# Recognition of a helical surface on a hemerythrin-family protein

A protein surface that mixes hydrocarbon with charge asks two things of a partner. Its nonpolar side chains must be covered closely enough to exclude water, while any charged group that loses water in the process needs a polar partner in return. The largely helical site considered here, on a cation-binding hemerythrin HHE family protein from Candidatus Accumulibacter, posed this problem to a minibinder of 65 residues.

Target sequence, possibly one domain of the protein: MPANVIIILLINELHEMAGKIRENGRNSRLQTKRPGVYPQTYWTDDTMASLVWSAALEIGHTEIDNDHRAMVGLLNRLQEASERSDRLATQAVLVELETLTRDHFAREEQLMLDIHYEFSARHQKEHVHLFDEVRAQIEEMNEGIVSAAAIAGFIKRWLIDHVETSDRQLATALARWRSNPL

Starting binder: MSERYLRMTEDELVRELRAARQPVIDDIRRRGGSEEEVMDARFEFMVTLPAILRRLHRAKVEAAR

Computed backbone of the complex, before any changes:
Amino acid sequence: MPANVIIILLINELHEMAGKIRENGRNSRLQTKRPGVYPQTYWTDDTMASLVWSAALEIGHTEIDNDHRAMVGLLNRLQEASERSDRLATQAVLVELETLTRDHFAREEQLMLDIHYEFSARHQKEHVHLFDEVRAQIEEMNEGIVSAAAIAGFIKRWLIDHVETSDRQLATALARWRSNPL
Amino acid sequence: MSERYLRMTEDELVRELRAARQPVIDDIRRRGGSEEEVMDARFEFMVTLPAILRRLHRAKVEAAR
């Protein structure tokens, strides 16, 4: 099946699910719940150019917040190097980003282990998903199909979602642990 | 319809798909669903979005040949 037909079917499925939810919120296909069109997004100064660090990305753990800040910086550098067609800088930034991301996920996973975090399995699945998707996109970049800027855009969007949901959930659990460490 | 999506920028498509995600999340919360159900819905979009963007990009490259 042609790729554009698959994309259209997926987008139409998302629009159909959102339409039914708006009408009465019943009879959704429970295995795939896709939203419709809504007027608001969660980021305020969204552009393709740069991801600006903001308080919305802070979860209240110094080492983890420093990691997230450093990741945003590397992602902006990756995008800039790709836009300049600087292949050597692009490769150097990708190596730095991989190292930082592995170390960062290891720190989060150690925190989850230390507190016996209830939702560690799903959180780790999100980490694995990022690496698997980035690996696939790097292969496509080497084939000339995907740019490093597109990879940076994907990781930026992934990071915002992950931090605002999964990392915030972890931060809440860490705060509870500090108050009652059993 | 297919021409519309092939002409959209990546940012436009992401914005549309994220706008489509929010009503699903809002409905889960309105029904009294758990935050884990919300997180599962977010994870499904996280997995689905890059697959859609990758397929769209491949279609644009093929069309340019």

Every structure and every effect on binding described here came from computation, not experiment. Each mutant was made from the best design so far, the incumbent, and compared with it.

## 1. Phe45→Arg

Taken on its own, Phe45→Arg was predicted to disfavor binding. The replacement exchanged an aromatic ring in the binder's third helix for a flexible cation, which is generally costly to bury. Neither the starting design nor the mutant could be placed reliably on the target, however, so no particular contact could be blamed. The starting design remained the incumbent.

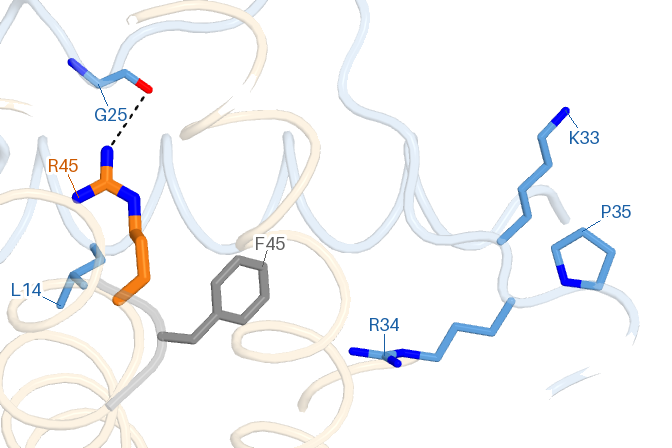
Phe45→Arg, with the old side chain in gray, the new one in orange, and target residues Leu14, Gly25, Lys33, Arg34 and Pro35 in blue. These views use one predicted model apiece and draw its polar contacts as dashes; only those that persist from model to model count as bonds in the text.

## 2. Asp11→Trp/Phe45→Val/Met46→Glu

Introducing Asp11→Trp/Phe45→Val/Met46→Glu brought a decline in predicted binding. The binder's second helix traded a carboxylate for a bulky indole, while its third lost nonpolar surface at adjacent positions and acquired a charge. The binding geometry was uncertain both before and after, and the three effects could not be separated. None of the replacements was kept.

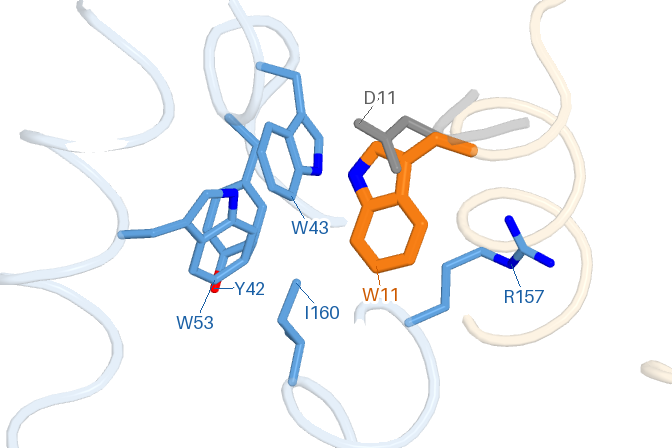
Asp11→Trp, with the old binder laid onto the new pose, shown with target residues Tyr42, Trp43, Trp53, Arg157 and Ile160.

## 3. Ala19→Arg/Met39→Gln/Met46→Gln

Ala19→Arg/Met39→Gln/Met46→Gln weakened modelled binding to the target. It added a cation to the binder's second helix and turned two methionines of the third into amides of similar length but much greater polarity. A loss of hydrophobic character was a plausible cause, though there was no dependable complex against which to check it. The starting design stood.

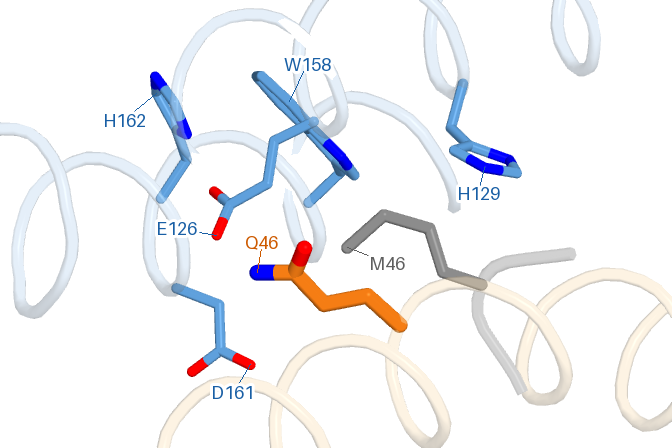
Met46→Gln, shown with target residues Glu126, His129, Trp158, Asp161 and His162.

## 4. Pro23→Gly

With Pro23→Gly in place, predicted binding was stronger than for the incumbent. The binder now took up a defined position on the target, yet its Gly23, in the second helix, made no persistent contact there.

The benefit was therefore probably indirect. Proline lacks the amide hydrogen needed for helical hydrogen bonding and tends to bend a helix. Glycine, though itself a poor helix former, restores that hydrogen and may have let the helix settle into a more suitable shape. This mutant became the incumbent.

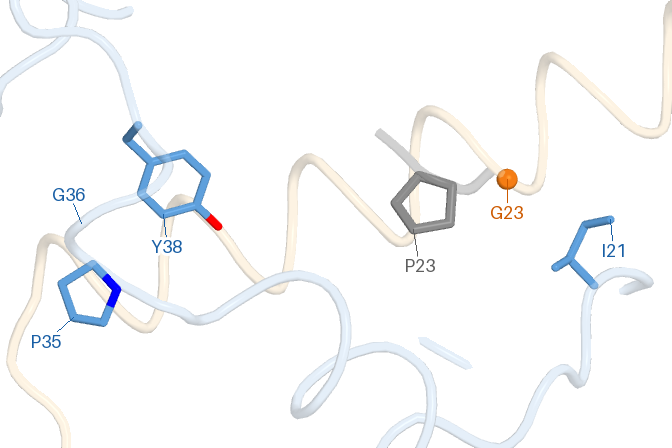
Pro23→Gly, shown with target residues Ile21, Pro35, Gly36 and Tyr38.

## 5. Glu35→Tyr

By itself, Glu35→Tyr appeared to disfavor binding in the model. Glu35, in the binder's third helix, had rested against target Phe119, and tyrosine kept that contact while also reaching target Gln169. The binder shifted, however. Its Arg42 gained a salt bridge to target Asp161, but its Glu36 and Met39 came away from target Arg122 and Phe119, respectively. Accommodating the ring may have cost more in neighboring packing than it returned, and glutamate was retained.

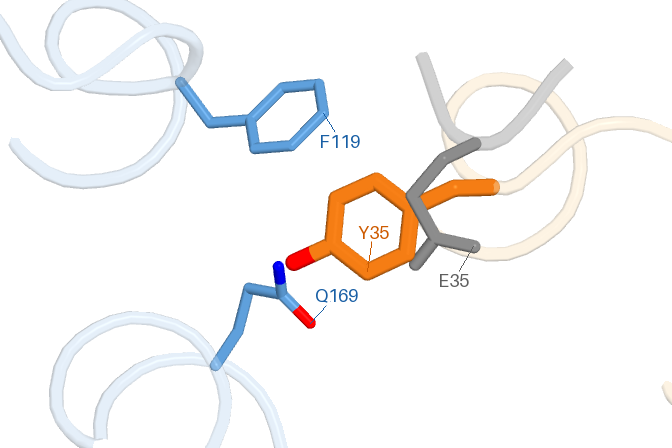
Glu35→Tyr, shown with target residues Phe119 and Gln169.

## 6. Met46→Glu

Introducing Met46→Glu produced a steep decline in computed binding. From the binder's third helix, Met46 had lain against target Glu126, His129 and Trp158, with a backbone hydrogen bond to that histidine. The mutant no longer had a reliable placement at all.

A pliable thioether suits aromatic neighbors, whereas a carboxylate in the same place would have to shed water beside the target's own Glu126. That reading agreed with the poorer predictions for both earlier mutants in which position 46 became polar. Methionine stayed.

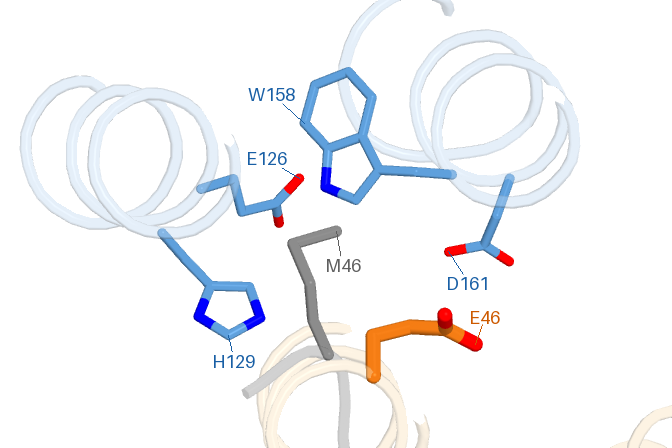
Met46→Glu, shown with target residues Glu126, His129, Trp158 and Asp161.

## 7. Arg55→Ala

Arg55→Ala strengthened predicted binding to the target. The arginine, in the binder's third helix, had touched target Leu10 and formed a salt bridge with target Glu13, and alanine did neither. As the binder moved, salt bridges from its Glu36 to target Arg122 and from its Arg54 to target Glu140 also disappeared.

These losses did not explain the gain. Alanine's high helix propensity, or the removal of a bulky charged group from beside a leucine, may have contributed. The replacement was carried forward.

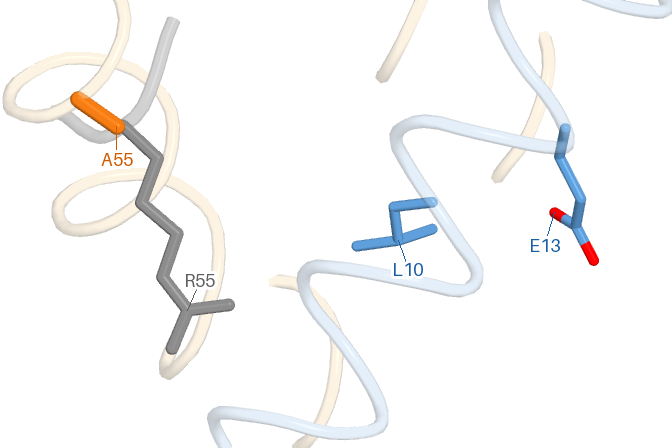
Arg55→Ala, shown with target residues Leu10 and Glu13.

## 8. Pro50→Phe

With Pro50→Phe in place, modelled binding was stronger than for the incumbent. Proline, in the binder's third helix, had met only Glu133 of the target, whereas phenylalanine also engaged the target's His129, Phe154 and Trp158. The pose adjusted, so that binder Tyr5 hydrogen-bonded to target His15, and binder Leu6 and Ile52 met target Asn4 and Ile11, respectively. The backbone hydrogen bond of binder Met46 was lost.

The replacement probably helped both by supplying a ring to an aromatic cluster and by removing a proline from a helix. It was kept.

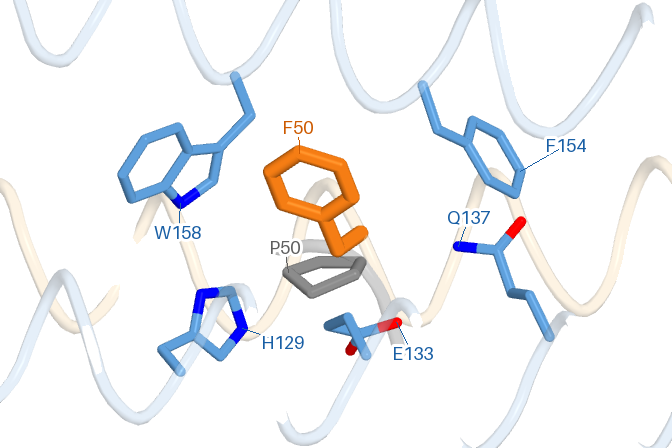
Pro50→Phe, shown with target residues His129, Glu133, Gln137, Phe154 and Trp158.

## 9. Leu6→Ile/Glu35→Val/Phe45→Val

Taken as a set, Leu6→Ile/Glu35→Val/Phe45→Val was predicted to disfavor binding. In the binder's first helix, Leu6 had covered target Asn4, Ile7 and Ile8, and in its third, Phe45 had covered target Leu14 and Met17. Neither successor held a lasting contact. Binder Val35 still touched target Phe119 but could not reproduce glutamate's hydrogen bond to target Gln169.

New packing between binder Asp40 and target Arg122 evidently did not compensate. All three incoming residues were also β-branched, a shape that helices tolerate less well, but no single culprit could be identified. The incumbent was unchanged.

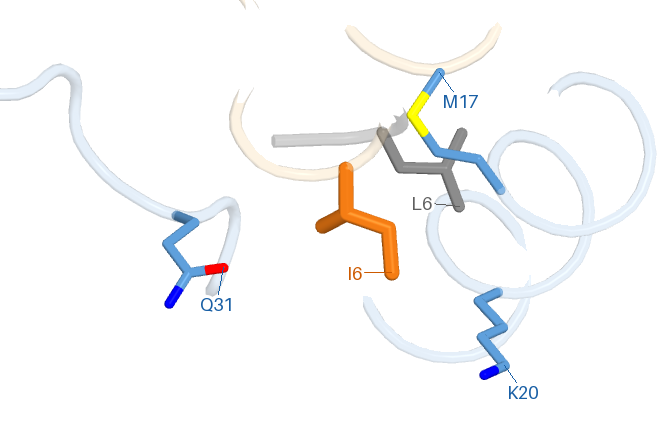
Leu6→Ile, with the old binder laid onto the new pose, shown with target residues Met17, Lys20 and Gln31.

## 10. Met39→Gly

Introducing Met39→Gly led to a decline in expected binding. This methionine of the binder's third helix had spanned target Phe119, Arg122 and Gln169, while glycine offered only a backbone hydrogen bond to the arginine. Binder Glu36 also lost its packing against target Phe119 and Arg122, although it escaped the like charge of target Glu118. The patch seemed to need a side chain to cover it, and glycine may also have loosened the helix. The mutant was set aside.

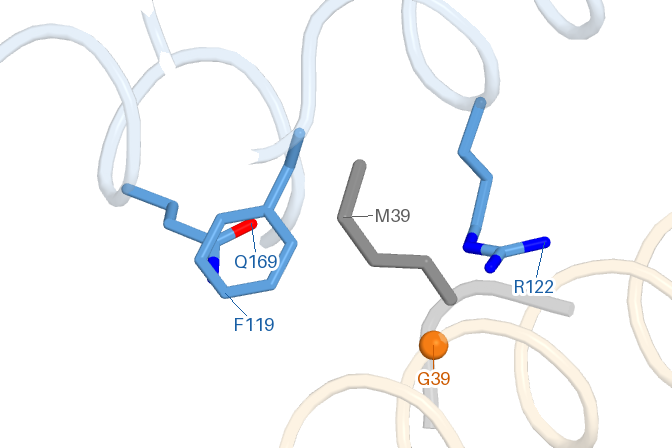
Met39→Gly, shown with target residues Phe119, Arg122 and Gln169.

## 11. Ala20→Ile/Thr48→Ala/Leu53→Val

Ala20→Ile/Thr48→Ala/Leu53→Val strengthened computed binding to the target. In the binder's second helix, Ala20 had only grazed target Arg22, whereas isoleucine lay against target Leu14. In the third helix, Ala48 kept threonine's contact with that leucine but gave up target Leu10, and Val53 kept target Phe154 while adding target Arg157.

Elsewhere, binder Leu13, Val24 and Arg31 gained contacts with target Ile11, Arg22 and Gly25, respectively, while binder Arg42, Val47 and His57 gave up some interactions. Closer seating of the second helix may have been the advantage, though no one replacement could be credited. All three passed into the incumbent.

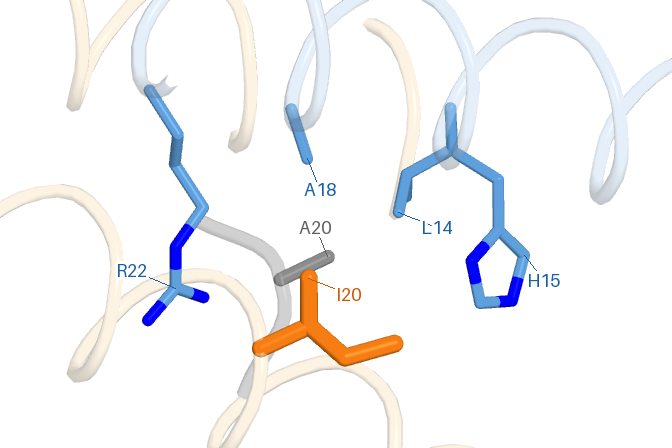
Ala20→Ile, shown with target residues Leu14, His15, Ala18 and Arg22.

## 12. Arg30→Glu

With Arg30→Glu in place, predicted binding was about the same as for the incumbent. Arg30, in the binder's second helix, had leaned on Gln31 in a target loop. Glutamate found no regular partner, and binder Arg31 parted from target Gly25. Tolerance of a full charge reversal suggested that these contacts contributed little. The incumbent kept its arginine.

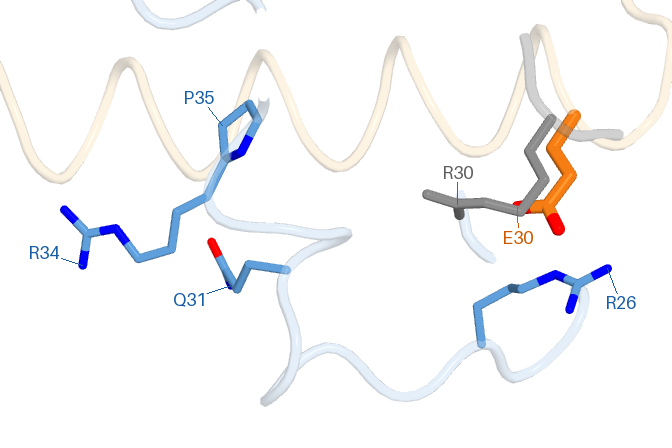
Arg30→Glu, shown with target residues Arg26, Gln31, Arg34 and Pro35.

## 13. Leu17→Phe/Arg54→Phe/Val61→Pro

As a group, Leu17→Phe/Arg54→Phe/Val61→Pro appeared to disfavor binding strongly in the model. Position 17, in the binder's second helix, stayed in touch with target Leu14. In the third helix, Phe54 preserved packing against target Gln137 and Phe154 but forfeited arginine's salt bridges to target Glu133 and Glu140, and Pro61 lost valine's hold on target Ile145 and Val146.

The binder shifted, losing contacts with target Ile8, Ile11 and Leu14 and bringing its Asp11 near the like-charged target Asp45. Unpaired carboxylates and a proline-distorted helix were both credible causes, but neither was isolated. The set was not kept.

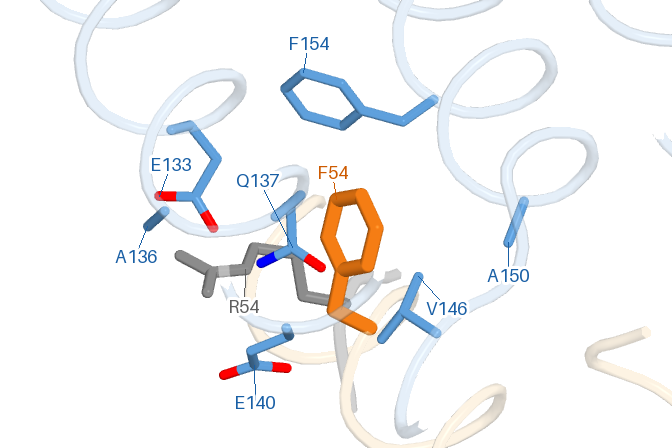
Arg54→Phe, shown with target residues including Glu133, Gln137, Glu140 and Phe154.

## 14. Asp40→Tyr

Introducing Asp40→Tyr gave a large decline in predicted binding. The aspartate, in the binder's third helix, had formed a salt bridge with target Arg122. Tyrosine lay against the same arginine but could not balance its charge. Binder Glu36 also lost its packing there, and binder Val53 left target Phe154. Mere contact with this arginine was apparently a poor substitute for an ion pair, and aspartate was retained.

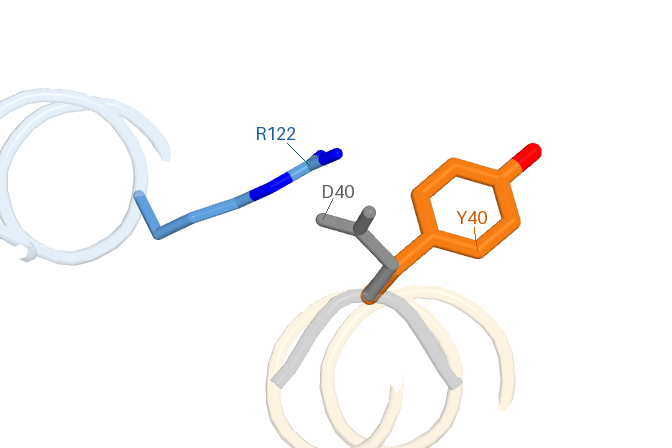
Asp40→Tyr, shown with target residue Arg122.

## 15. Leu6→Phe/Asp27→Asn/Asp40→Ser

Leu6→Phe/Asp27→Asn/Asp40→Ser, which altered each of the binder's helices, greatly weakened modelled binding. Binder Phe6 did not maintain leucine's contacts with target Asn4 and Ile8. Binder Asn27 lost the salt bridge to target Arg22, and binder Ser40 only brushed target Arg122.

In the shifted complex, binder Glu36 paired with that second arginine instead, but packing against target Ile8, Ile11 and Arg22 was lost elsewhere. The result fitted a need for negative charge at position 40, although the other replacements may have shared responsibility. The incumbent stood.

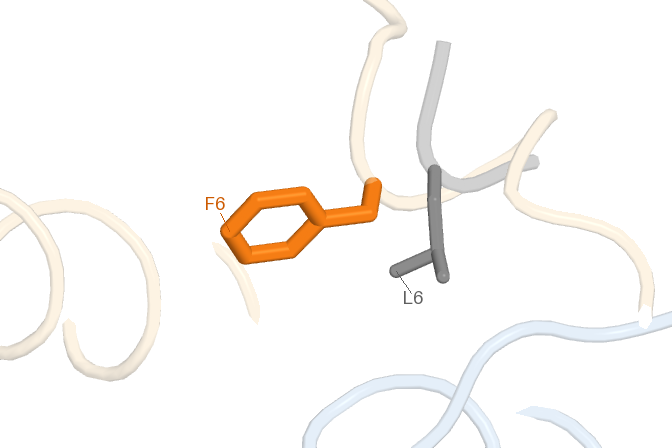
Leu6→Phe, with the old binder laid onto the new pose and no target residue near enough to be drawn.

## 16. Ala19→Ile/Ala41→Leu/His57→Ile

With Ala19→Ile/Ala41→Leu/His57→Ile in place, computed binding was weaker than for the incumbent. Position 19, in the binder's second helix, had no consistent partner in either form. In the third helix, Leu41 pressed against target Met17 and Ile21, where alanine had scarcely reached the latter. Binder His57 had packed against target Ala150 and Phe154 and hydrogen-bonded to the alanine's backbone, whereas isoleucine merely skimmed target Val146 and Ala150.

Binder Leu13, Val14 and Ile20 also lost contacts. The missing hydrogen bond, crowding at position 41, or both could have been responsible. None of the three was adopted.

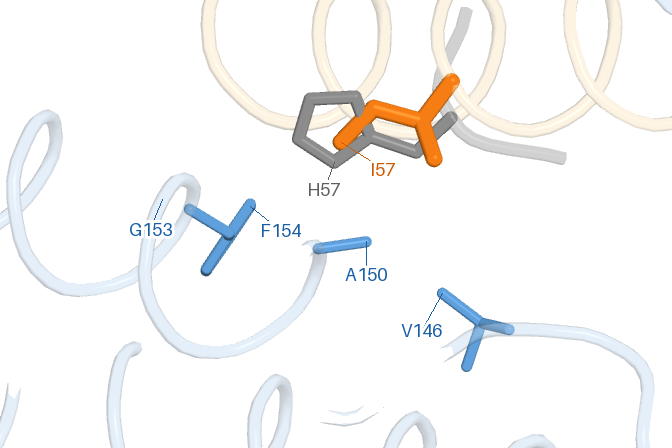
His57→Ile, shown with target residues Val146, Ala150, Gly153 and Phe154.

## 17. Ala41→Met

Taken on its own, Ala41→Met was predicted to disfavor binding strongly. The longer side chain exchanged alanine's glancing contact with target Ile21 for packing against target Met17, and the binder moved. Its third helix gained interactions with target Glu126 and His129, but Leu13, Ile20 and Val24 of its second helix lost target Ile11, Leu14 and Arg22, respectively.

The first two losses had also accompanied leucine at position 41, suggesting that bulk here pried the second helix away from the target. Alanine was retained.

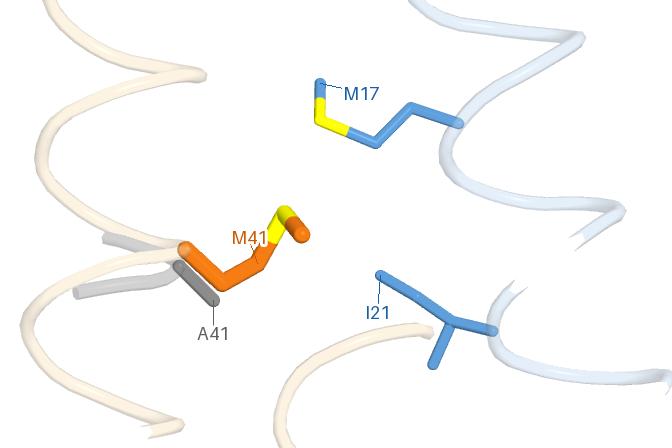
Ala41→Met, shown with target residues Met17 and Ile21.

## The resulting design and the demands of the site

The best design was mutant 11, which carried Ala20→Ile/Pro23→Gly/Thr48→Ala/Pro50→Phe/Leu53→Val/Arg55→Ala. Its predicted binding was far better than that of the start, and its interface was modelled with confidence.

Final binder: MSERYLRMTEDELVRELRAIRQGVIDDIRRRGGSEEEVMDARFEFMVALFAIVRALHRAKVEAAR

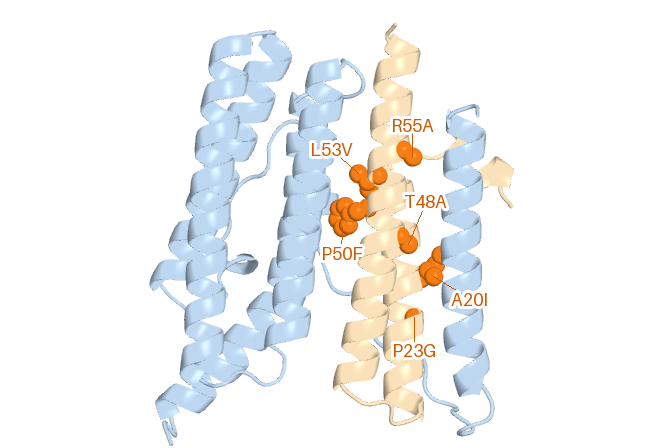
The whole final complex, with the target in pale blue, the binder in pale orange, and side chains that differ from the start as orange spheres.

The predictions favored a binder that covered two largely nonpolar regions. At the target's aromatic cluster of His129, Phe154 and Trp158, they favored a flexible, nonpolar methionine at binder position 46 and an aromatic ring at 50. Along the target's aliphatic stretch from Ile8 to Met17, they favored binder Leu6, Ile20 and Phe45, though that evidence came mostly from combined replacements. Binder Met39 supplied further cover at target Phe119.

Around this packing, the predictions favored complementary charge, most clearly binder Asp40 opposite target Arg122. Less direct evidence supported binder Asp27 opposite target Arg22, binder Arg54 paired with target Glu133 and Glu140, and a hydrogen-bonding histidine at binder position 57. Alanine was preferred at binder positions 41 and 55, while position 30 accepted either charge. The features to avoid, by the same predictions, were proline within the binder's helices, polar groups at position 46, loss of the carboxylate at 40, and added bulk that won a local contact at the expense of packing elsewhere.